Mutating a minibinder against a bacterial DUF1579 protein

Target, a bacterial DUF1579 domain-containing protein or one domain of it: MHDKMPVASAISINPTEPQIVEAEKLIANLCGRWQGVCRTWFEPGKLADESDITGTMAAVVGGQFLKHQYVGTIQGHPRSGEETWVFNAVTKRWQSAWIDSFHMNGAIMFSQGPALEDGCEVFGRYDVGPGVPPWGWKTVLRLHAPERLVIMALNVSPEGDEALAVETTYRRVAEVGNE

Starting minibinder: SRDSRKARAFLLARLYDLISFYSRSDDIEITVEQDDDGRLEVRARRLNDDMSDEEFERILRELEDFVDRFNDRADD

Folding the sequences together gives this model.
């Protein structure tokens, strides 16, 4: 009645490991206020919406998690949403949970995937509707410069076809005195 | 064509987002049906007087524009 542990003489998580250090740096560098443009496609190559968006990113829950909260519009109607991000030190994968007032039909979508040089790429599945096989959603977050952030989302058919579905292009909002 | 079939699939995947989004207020019922030729038809019905004529017609136009886009692809 014993579960076997891995055959290592010691098991530890080394906080100085480069992947962990780089993930902590990315979270710190993402924190702040952002504004930009959100572009939405409902089909490959044909822009459906382009709107202003503002967001905040903050380290939460002991600083281990990044929360991205944003507001904007979609087709002239108010839109808002929230993503929680984390790098899992055991599995060495980024994870995210996404809720949005328009996308994903009100679901909470879990995604996970590898680190990139200046960001991460995560993949999740979501239910489209009754009788429809689950679709995929790939989110690529890239901090291209200290003040320039792009979050791209690709819709992925059950057959594996990918098409850009959402692109948020952010510039950092300079902090000024709030007095 | 192959490109048109892909475009239709992507549009159909987003259809439920649109229906859920526009009907969130409980003031409107949206029905979309697909016929044997694969074309979509949208109907909307106001459920109360809280939604103005202008808002209802705006939502209906946006839904009809989506359906027209889908149907244009179905003709390929």
């Amino acid at each position: 009645m014993h579960d076997k542990m891995p055959v290592a003489s010691a098991i530890s998580i080394n906080p100085t490991e480069p992947q962990i250090v780089e993930a902590e740096k990315l979270i710190a560098n993402l924190c702040g206020r952002w504004q930009g443009v959100c572009r939405t496609w409902f089909e490959p190559g044909k822009l459906a919406d382009e709107s202003d968006i503002t967001g905040t990113m903050a380290a939460v829950v002991g600083g281990q998690f990044l929360k991205h909260q944003y507001v904007g519009t979609i087709q002239g109607h108010p839109r808002s949403g929230e993503e929680t991000w984390v790098f899992n030190a055991v599995t060495k994968r980024w994870q995210s949970a996404w809720i949005d007032s328009f996308h994903m039909n009100g679901a909470i979508m879990f995604s996970q995937g590898p680190a990139l040089e200046d960001g991460c790429e995560v993949f999740g599945r979501y239910d489209v509707g009754p009788g429809v096989p689950p679709w995929g959603w790939k989110t690529v977050l890239r901090l291209h410069a200290p003040e320039r952030l792009v979050i791209m989302a690709l819709n992925v058919s059950p057959e594996g076809d990918e098409a850009l579905a959402v692109e948020t292009t952010y510039r950092r909002v300079a902090e000024v005195g709030n007095e | 064509s192959r490109d048109s079939r892909k475009a239709r699939a992507f549009l159909l995947a987003r259809l439920y987002d649109l229906i859920s989004f526009y009907s969130r207020s409980d003031d409107i019922e949206i029905t979309v049906e697909q016929d044997d030729d694969g074309r979509l038809e949208v109907r909307a019905r106001r459920l109360n007087d809280d939604m103005s004529d202008e808002e209802f017609e705006r939502i209906l136009r946006e839904l009809e524009d989506f359906v027209d886009r889908f149907n244009d692809r179905a003709d390929d």

The site on the target combines aromatic residues (Phe42, His77, Phe102, Trp135) with acidic ones (Glu43, Glu159, Asp161). The binder lays its first helix across it, with its second alongside. Every structure and outcome here is computed, and none has been tested experimentally. Each mutant is made from, and compared with, the best design so far, called the template. Mutated residues are always the binder's, and the partners they touch are the target's.

1. Leu11, in the first helix, rests against the target's Phe42 and Glu43 and shares a backbone hydrogen bond with Phe42. Does Leu11Met make the association less stable? Prediction: No, it becomes more stable, and this mutant is the new template. Met11 keeps only the Glu43 contact, and the binder's Glu62 loses its hydrogen bond to the target's His77, so the contacts do not explain the gain.

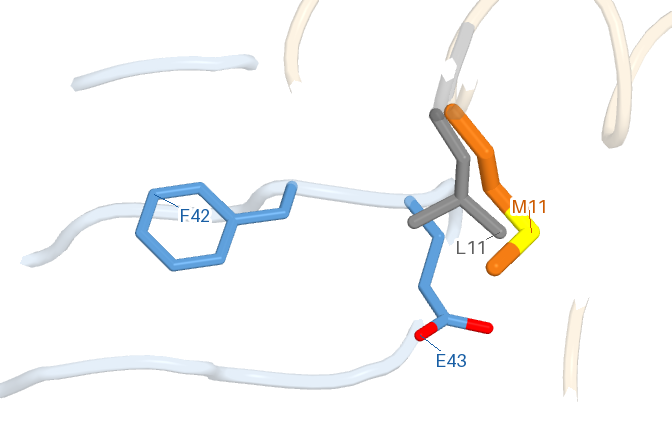
Leu11Met beside Phe42 and Glu43, with the old side chain gray, the new one orange and target residues blue. These views use one predicted model apiece and draw its polar contacts as dashes; the text goes by what most predictions agree on, which may be fewer bonds.

2. Arg58, in the second helix, hydrogen-bonds to the target's His77. Quick question: does Arg58Lys improve binding? Prediction: No, binding stays about the same, and the template stands. Lys58 bonds to the backbone of Gln75 instead, and the binder's Phe21 reaches the target's Ser101. One polar contact seems to substitute for another.

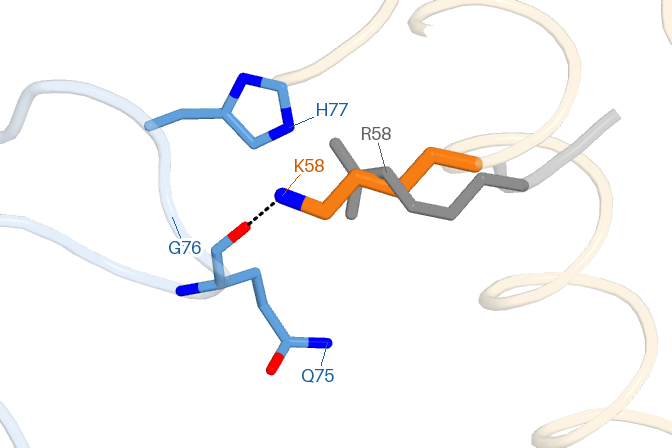
Arg58Lys with the target's Gln75, Gly76 and His77.

3. Phe10, in the first helix, nestles among the target's Pro44, Trp135, Asn155 and Asp161 to Ala163. Arg69, in the second, forms a salt bridge with Glu43 and lies against Lys46. How do Phe10Leu and Arg69Phe together affect affinity? Prediction: Affinity falls sharply, and the pair is dropped. The binder can no longer be placed reliably. Losing either the ring or the charge could be responsible.

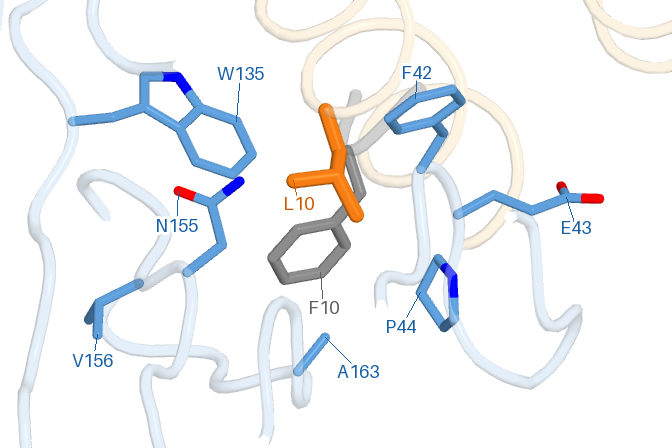
Phe10Leu among target residues including Pro44, Trp135 and Asn155.

4. Ala9, in the first helix, touches the target's Trp135, while Val32, in a strand, has no lasting partner. Arg58 bonds to His77, and Arg73, in the second helix, pairs with Glu43. Would a mutant with Ala9Lys, Val32Ala, Arg58Lys and Arg73Tyr bind less well than the template? Prediction: No, it would bind better, and all four are kept. Lys9 lies along Trp135 and Ser157 and forms salt bridges with Glu159 and Asp161. Ala32 stays uninvolved, Lys58 touches His77 and bonds to Gly76's backbone, and Tyr73 leans on and hydrogen-bonds to Glu43. The binder's Glu62 regains His77. Lysine suits that acidic patch and may drive the gain, though it is never tested alone.

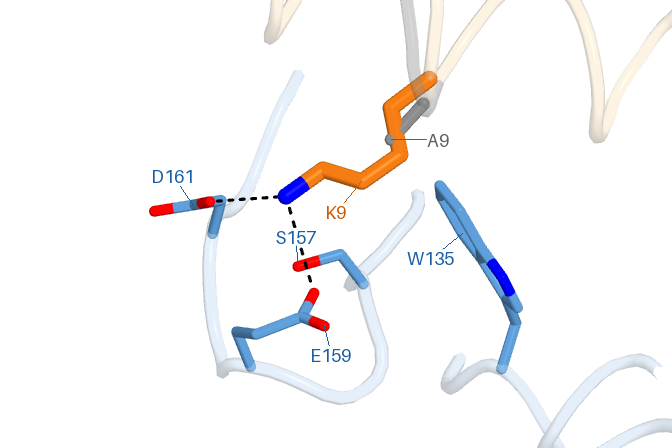
Ala9Lys with the target's Trp135, Ser157, Glu159 and Asp161.

5. In the first helix, Arg14 lies against the target's Phe42 and hydrogen-bonds to His103 and the backbone of Trp41, while Tyr16 touches Val128 and Gly129. Could you help me understand how Arg14Tyr with Tyr16Gly affects recognition? Prediction: Recognition improves, and both join the template. Tyr14 gives up Trp41 but keeps the His103 bond and fits against Phe42, Phe102 and His103. Gly16 has no lasting contact, and the binder's Ala13 loses Val128. A ring among rings plausibly outweighs these losses, although the two mutations are not separated.

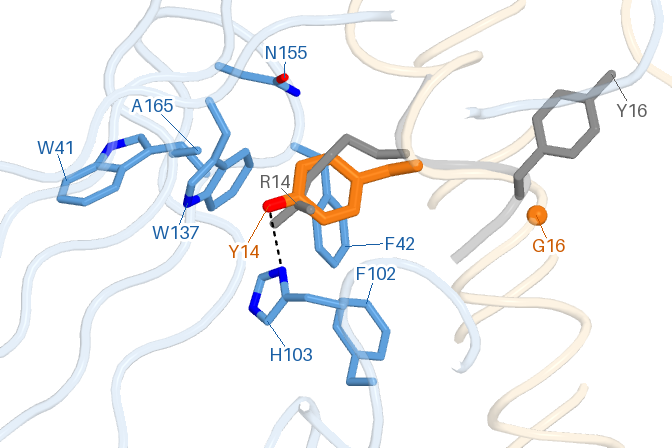
Arg14Tyr and Tyr16Gly, with target residues including Trp41, Phe42, Phe102 and His103.

6. Phe66, in the second helix, sits against the target's Phe42. Does Phe66Val make the association less stable? Prediction: Yes, much less stable, so Phe66 stays. No dependable arrangement of the complex emerges. Valine is probably too short to cover Phe42, and its branching may also unsettle the helix.

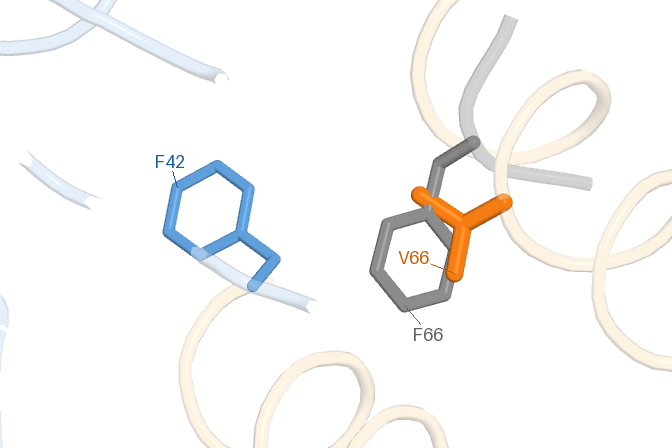
Phe66Val beside the target's Phe42.

7. In the first helix, Ala7 grazes the target's Glu43 and Pro44. Asp17 touches Phe102 and His103 and bonds to the backbones of Met104 and Asn105. Phe21 meets Ile74, His77, Ser101 and Phe102, and Tyr22 touches His77. Do Ala7Lys, Asp17Glu, Phe21Tyr and Tyr22Arg improve binding? Prediction: No, binding worsens, and none is kept. Lys7 remains peripheral. Glu17 still bonds to Met104 and Asn105 but leaves Phe102. Tyr21 loses Ile74 while bonding to Pro78's backbone, and Arg22 trades His77 for a bond to Gln75. The new polar bonds may not repay the lost packing, but no single mutation can be blamed.

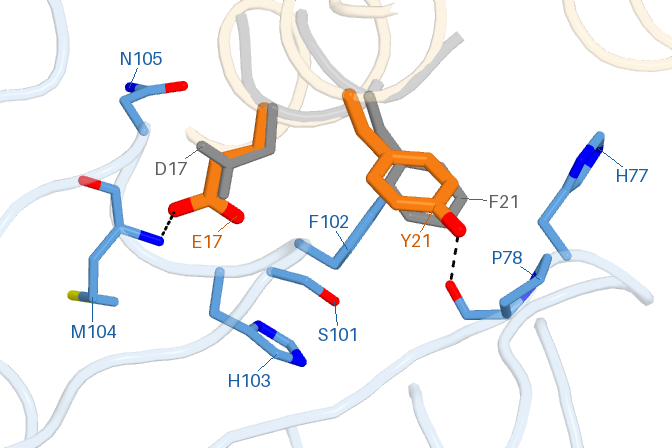
Phe21Tyr and Asp17Glu with the target's His77, Pro78 and Ser101 to Asn105.

8. Met11 now touches the target's Glu43 and shares a backbone bond with Phe42, while Lys58 bonds to Gln75's backbone. What do Met11His and Lys58Thr do to affinity? Prediction: Affinity drops steeply, and the template is unchanged. His11 keeps the backbone bond and hydrogen-bonds to Glu43, but Thr58 has no lasting partner. The binder's Leu18 loses the target's Phe42, and its Arg69 sits near the like-charged Lys46. Poorer packing around Phe42 may contribute, though the cause is not isolated.

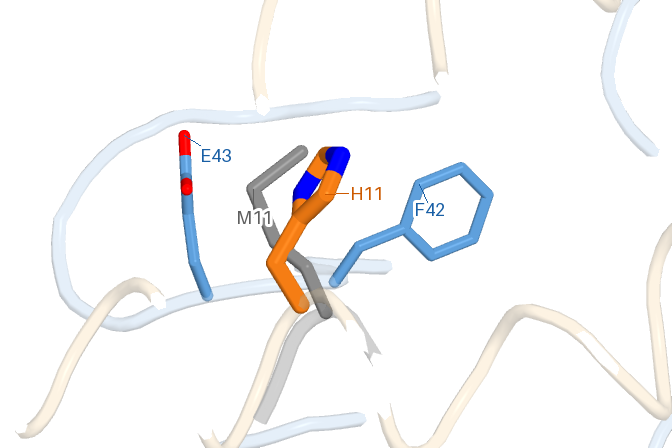
Met11His beside the target's Phe42 and Glu43.

9. Phe21 lies among the target's Ile74, His77, Ser101 and Phe102, and Tyr73 touches and bonds to Glu43. Would the Phe21Ile, Tyr73Arg mutant bind less well than the template? Prediction: Yes, less well, so it is set aside. Ile21 reaches only His77 and Phe102, Arg73 restores the salt bridge with Glu43, and the binder's Glu62 loses His77. Isoleucine may underfill the space the ring occupied, though Arg73 could share the cost.

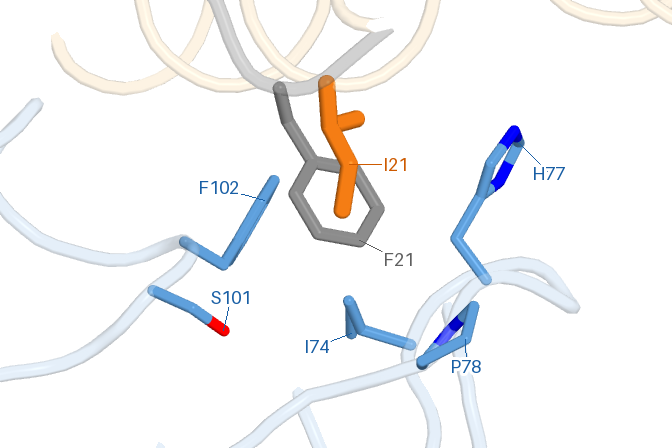
Phe21Ile with the target's Ile74, His77, Pro78, Ser101 and Phe102.

10. Phe10 spans the target's Pro44, Trp135, Asn155 and Asp161 to Ala163. I wonder, how does Phe10Leu alone affect recognition? Prediction: Recognition suffers, and Phe10 stays. Leu10 keeps Pro44, Trp135 and Asn155 and picks up Phe42 and Glu43, but loses Asp161 to Ala163. The binder's Lys9 also loses its salt bridge to Asp161. The broad ring seems necessary to hold both sides of this pocket.

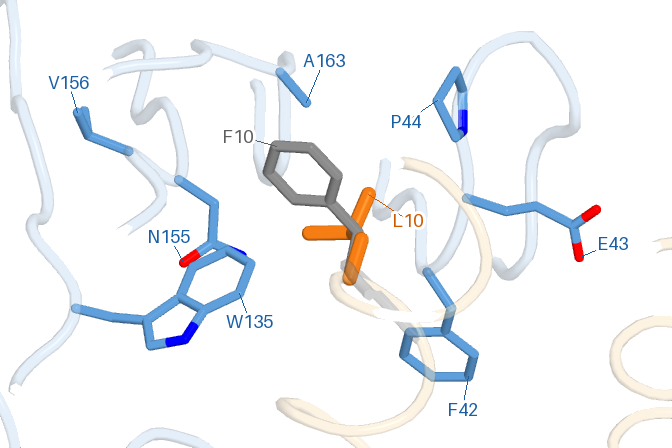
Phe10Leu with target residues including Phe42, Glu43, Pro44, Trp135 and Ala163.

11. Glu62, in the second helix, hydrogen-bonds to the target's His77. Does Glu62Phe make the association less stable? Prediction: No, stability is about the same, and the template stands. Phe62 settles against Phe42 and Gln75, while the binder's Tyr73 no longer rests on Glu43. New packing appears to offset what is lost.

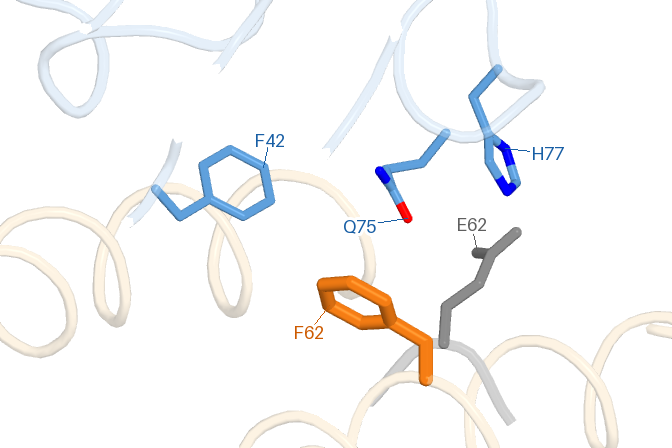
Glu62Phe with the target's Phe42, Gln75 and His77.

12. Ala7 brushes the target's Glu43 and Pro44, Met11 engages Phe42 and Glu43, Tyr14 meets Phe42, Phe102 and His103, and Arg69 pairs with Glu43 beside Lys46. Do Ala7Tyr, Met11Tyr, Tyr14Leu and Arg69Leu improve binding? Prediction: No, binding is far worse, and all are discarded. The binder's position becomes uncertain. Crowding by the new tyrosines, loss of the Tyr14 ring and loss of the salt bridge are all possible causes.

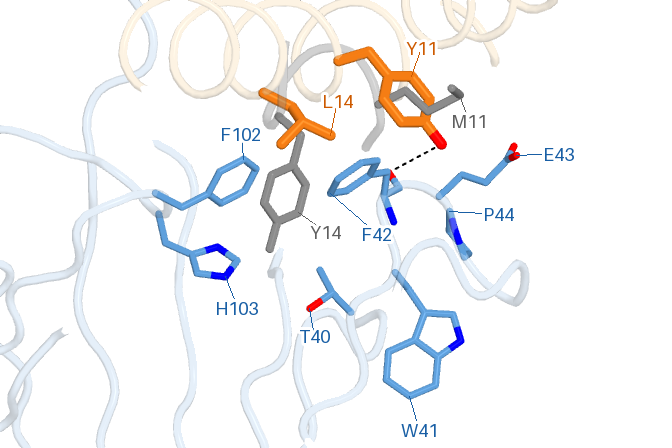
Tyr14Leu and Met11Tyr with the target's Thr40 to Pro44, Phe102 and His103.

13. Lys6, in the first helix, touches the target's Asp161. Phe10 fills the pocket by Trp135, Phe21 lies by His77 and Phe102, and Tyr73 bonds to Glu43. How do Lys6Arg, Phe10Leu, Phe21Tyr and Tyr73Gln affect affinity? Prediction: Affinity decreases greatly, and none is carried forward. There is no trustworthy placement to inspect. Phe10Leu alone costs less, so the other mutations probably add to the damage.

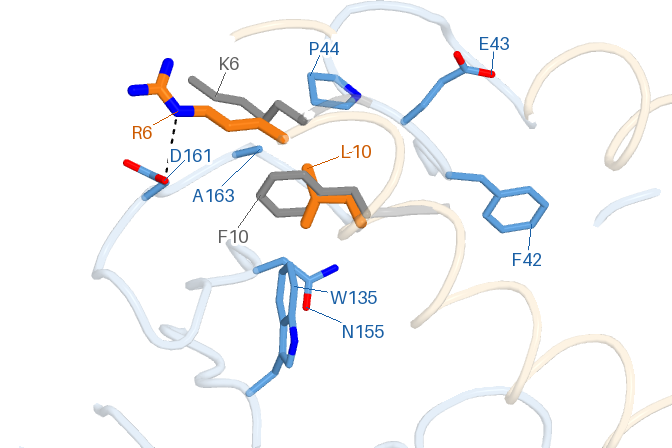
Phe10Leu and Lys6Arg with target residues including Pro44, Trp135 and Asp161.

14. Leu18, in the first helix, touches the target's Phe42 and Phe102. Would the Leu18Ile mutant bind less well than the template? Prediction: No, about as well, and Leu18 is retained. Ile18 touches both rings, and the binder's Tyr22 gains a bond to the target's Gln75. Either hydrophobic shape apparently fits.

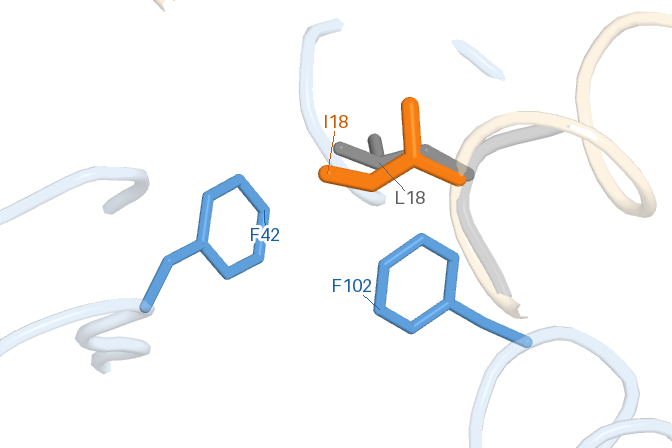
Leu18Ile with the target's Phe42 and Phe102.

15. Tyr22 rests on the target's His77, and Lys58 bonds to Gln75's backbone. Can you explain how Tyr22His with Lys58Glu affects recognition? Prediction: Recognition looks essentially the same, and the template stands. His22 keeps the His77 contact, while Glu58 only skims that residue. The bond from position 58 seems dispensable, which hints that Met11His matters more in mutant 8.

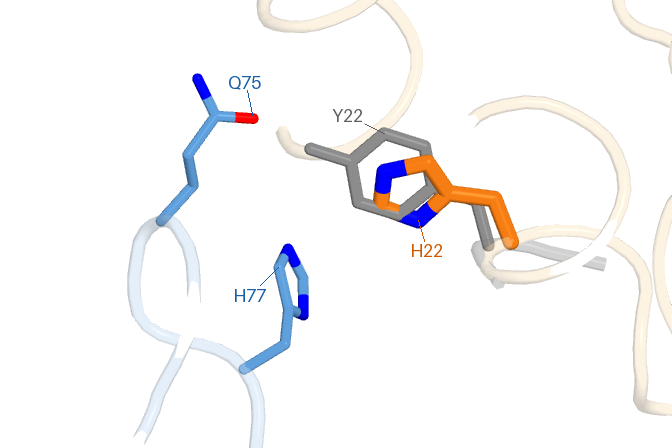
Tyr22His with the target's Gln75 and His77.

The best design is mutant 5, carrying Ala9Lys, Leu11Met, Arg14Tyr, Tyr16Gly, Val32Ala, Arg58Lys and Arg73Tyr. It is predicted to bind far better than the starting design, with a confidently modelled interface.

Final sequence: SRDSRKARKFMLAYLGDLISFYSRSDDIEITAEQDDDGRLEVRARRLNDDMSDEEFEKILRELEDFVDRFNDYADD

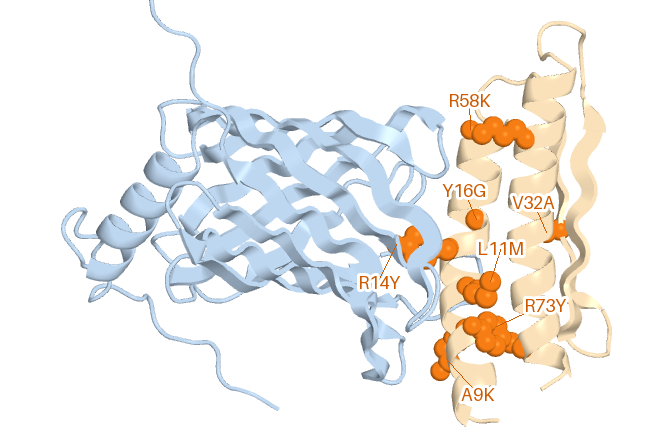
The whole final complex, with the target pale blue, the binder pale orange and side chains that differ from the start as orange spheres.

What does this target want? The predictions favor a binder that meets its aromatic surface with rings. Single mutations support Phe10 by the target's Trp135 and Phe66 against its Phe42. Combined mutations suggest Tyr14 by His103 and Phe21 between Ile74 and Phe102. Position 18 accepts leucine or isoleucine, and position 11 fares best with methionine.

Around this core, the favored design sets Lys9 against the target's Glu159 and Asp161, Arg69 and Tyr73 against Glu43, and Asp17 against the backbone of Met104 and Asn105, though none is tested alone. Binder positions 22, 58 and 62 look more tolerant. The predictions argue against shrinking Phe10 or Phe66 and, less firmly, against replacing Tyr14 or Phe21, putting a ring at position 11 or removing the charge of Arg69.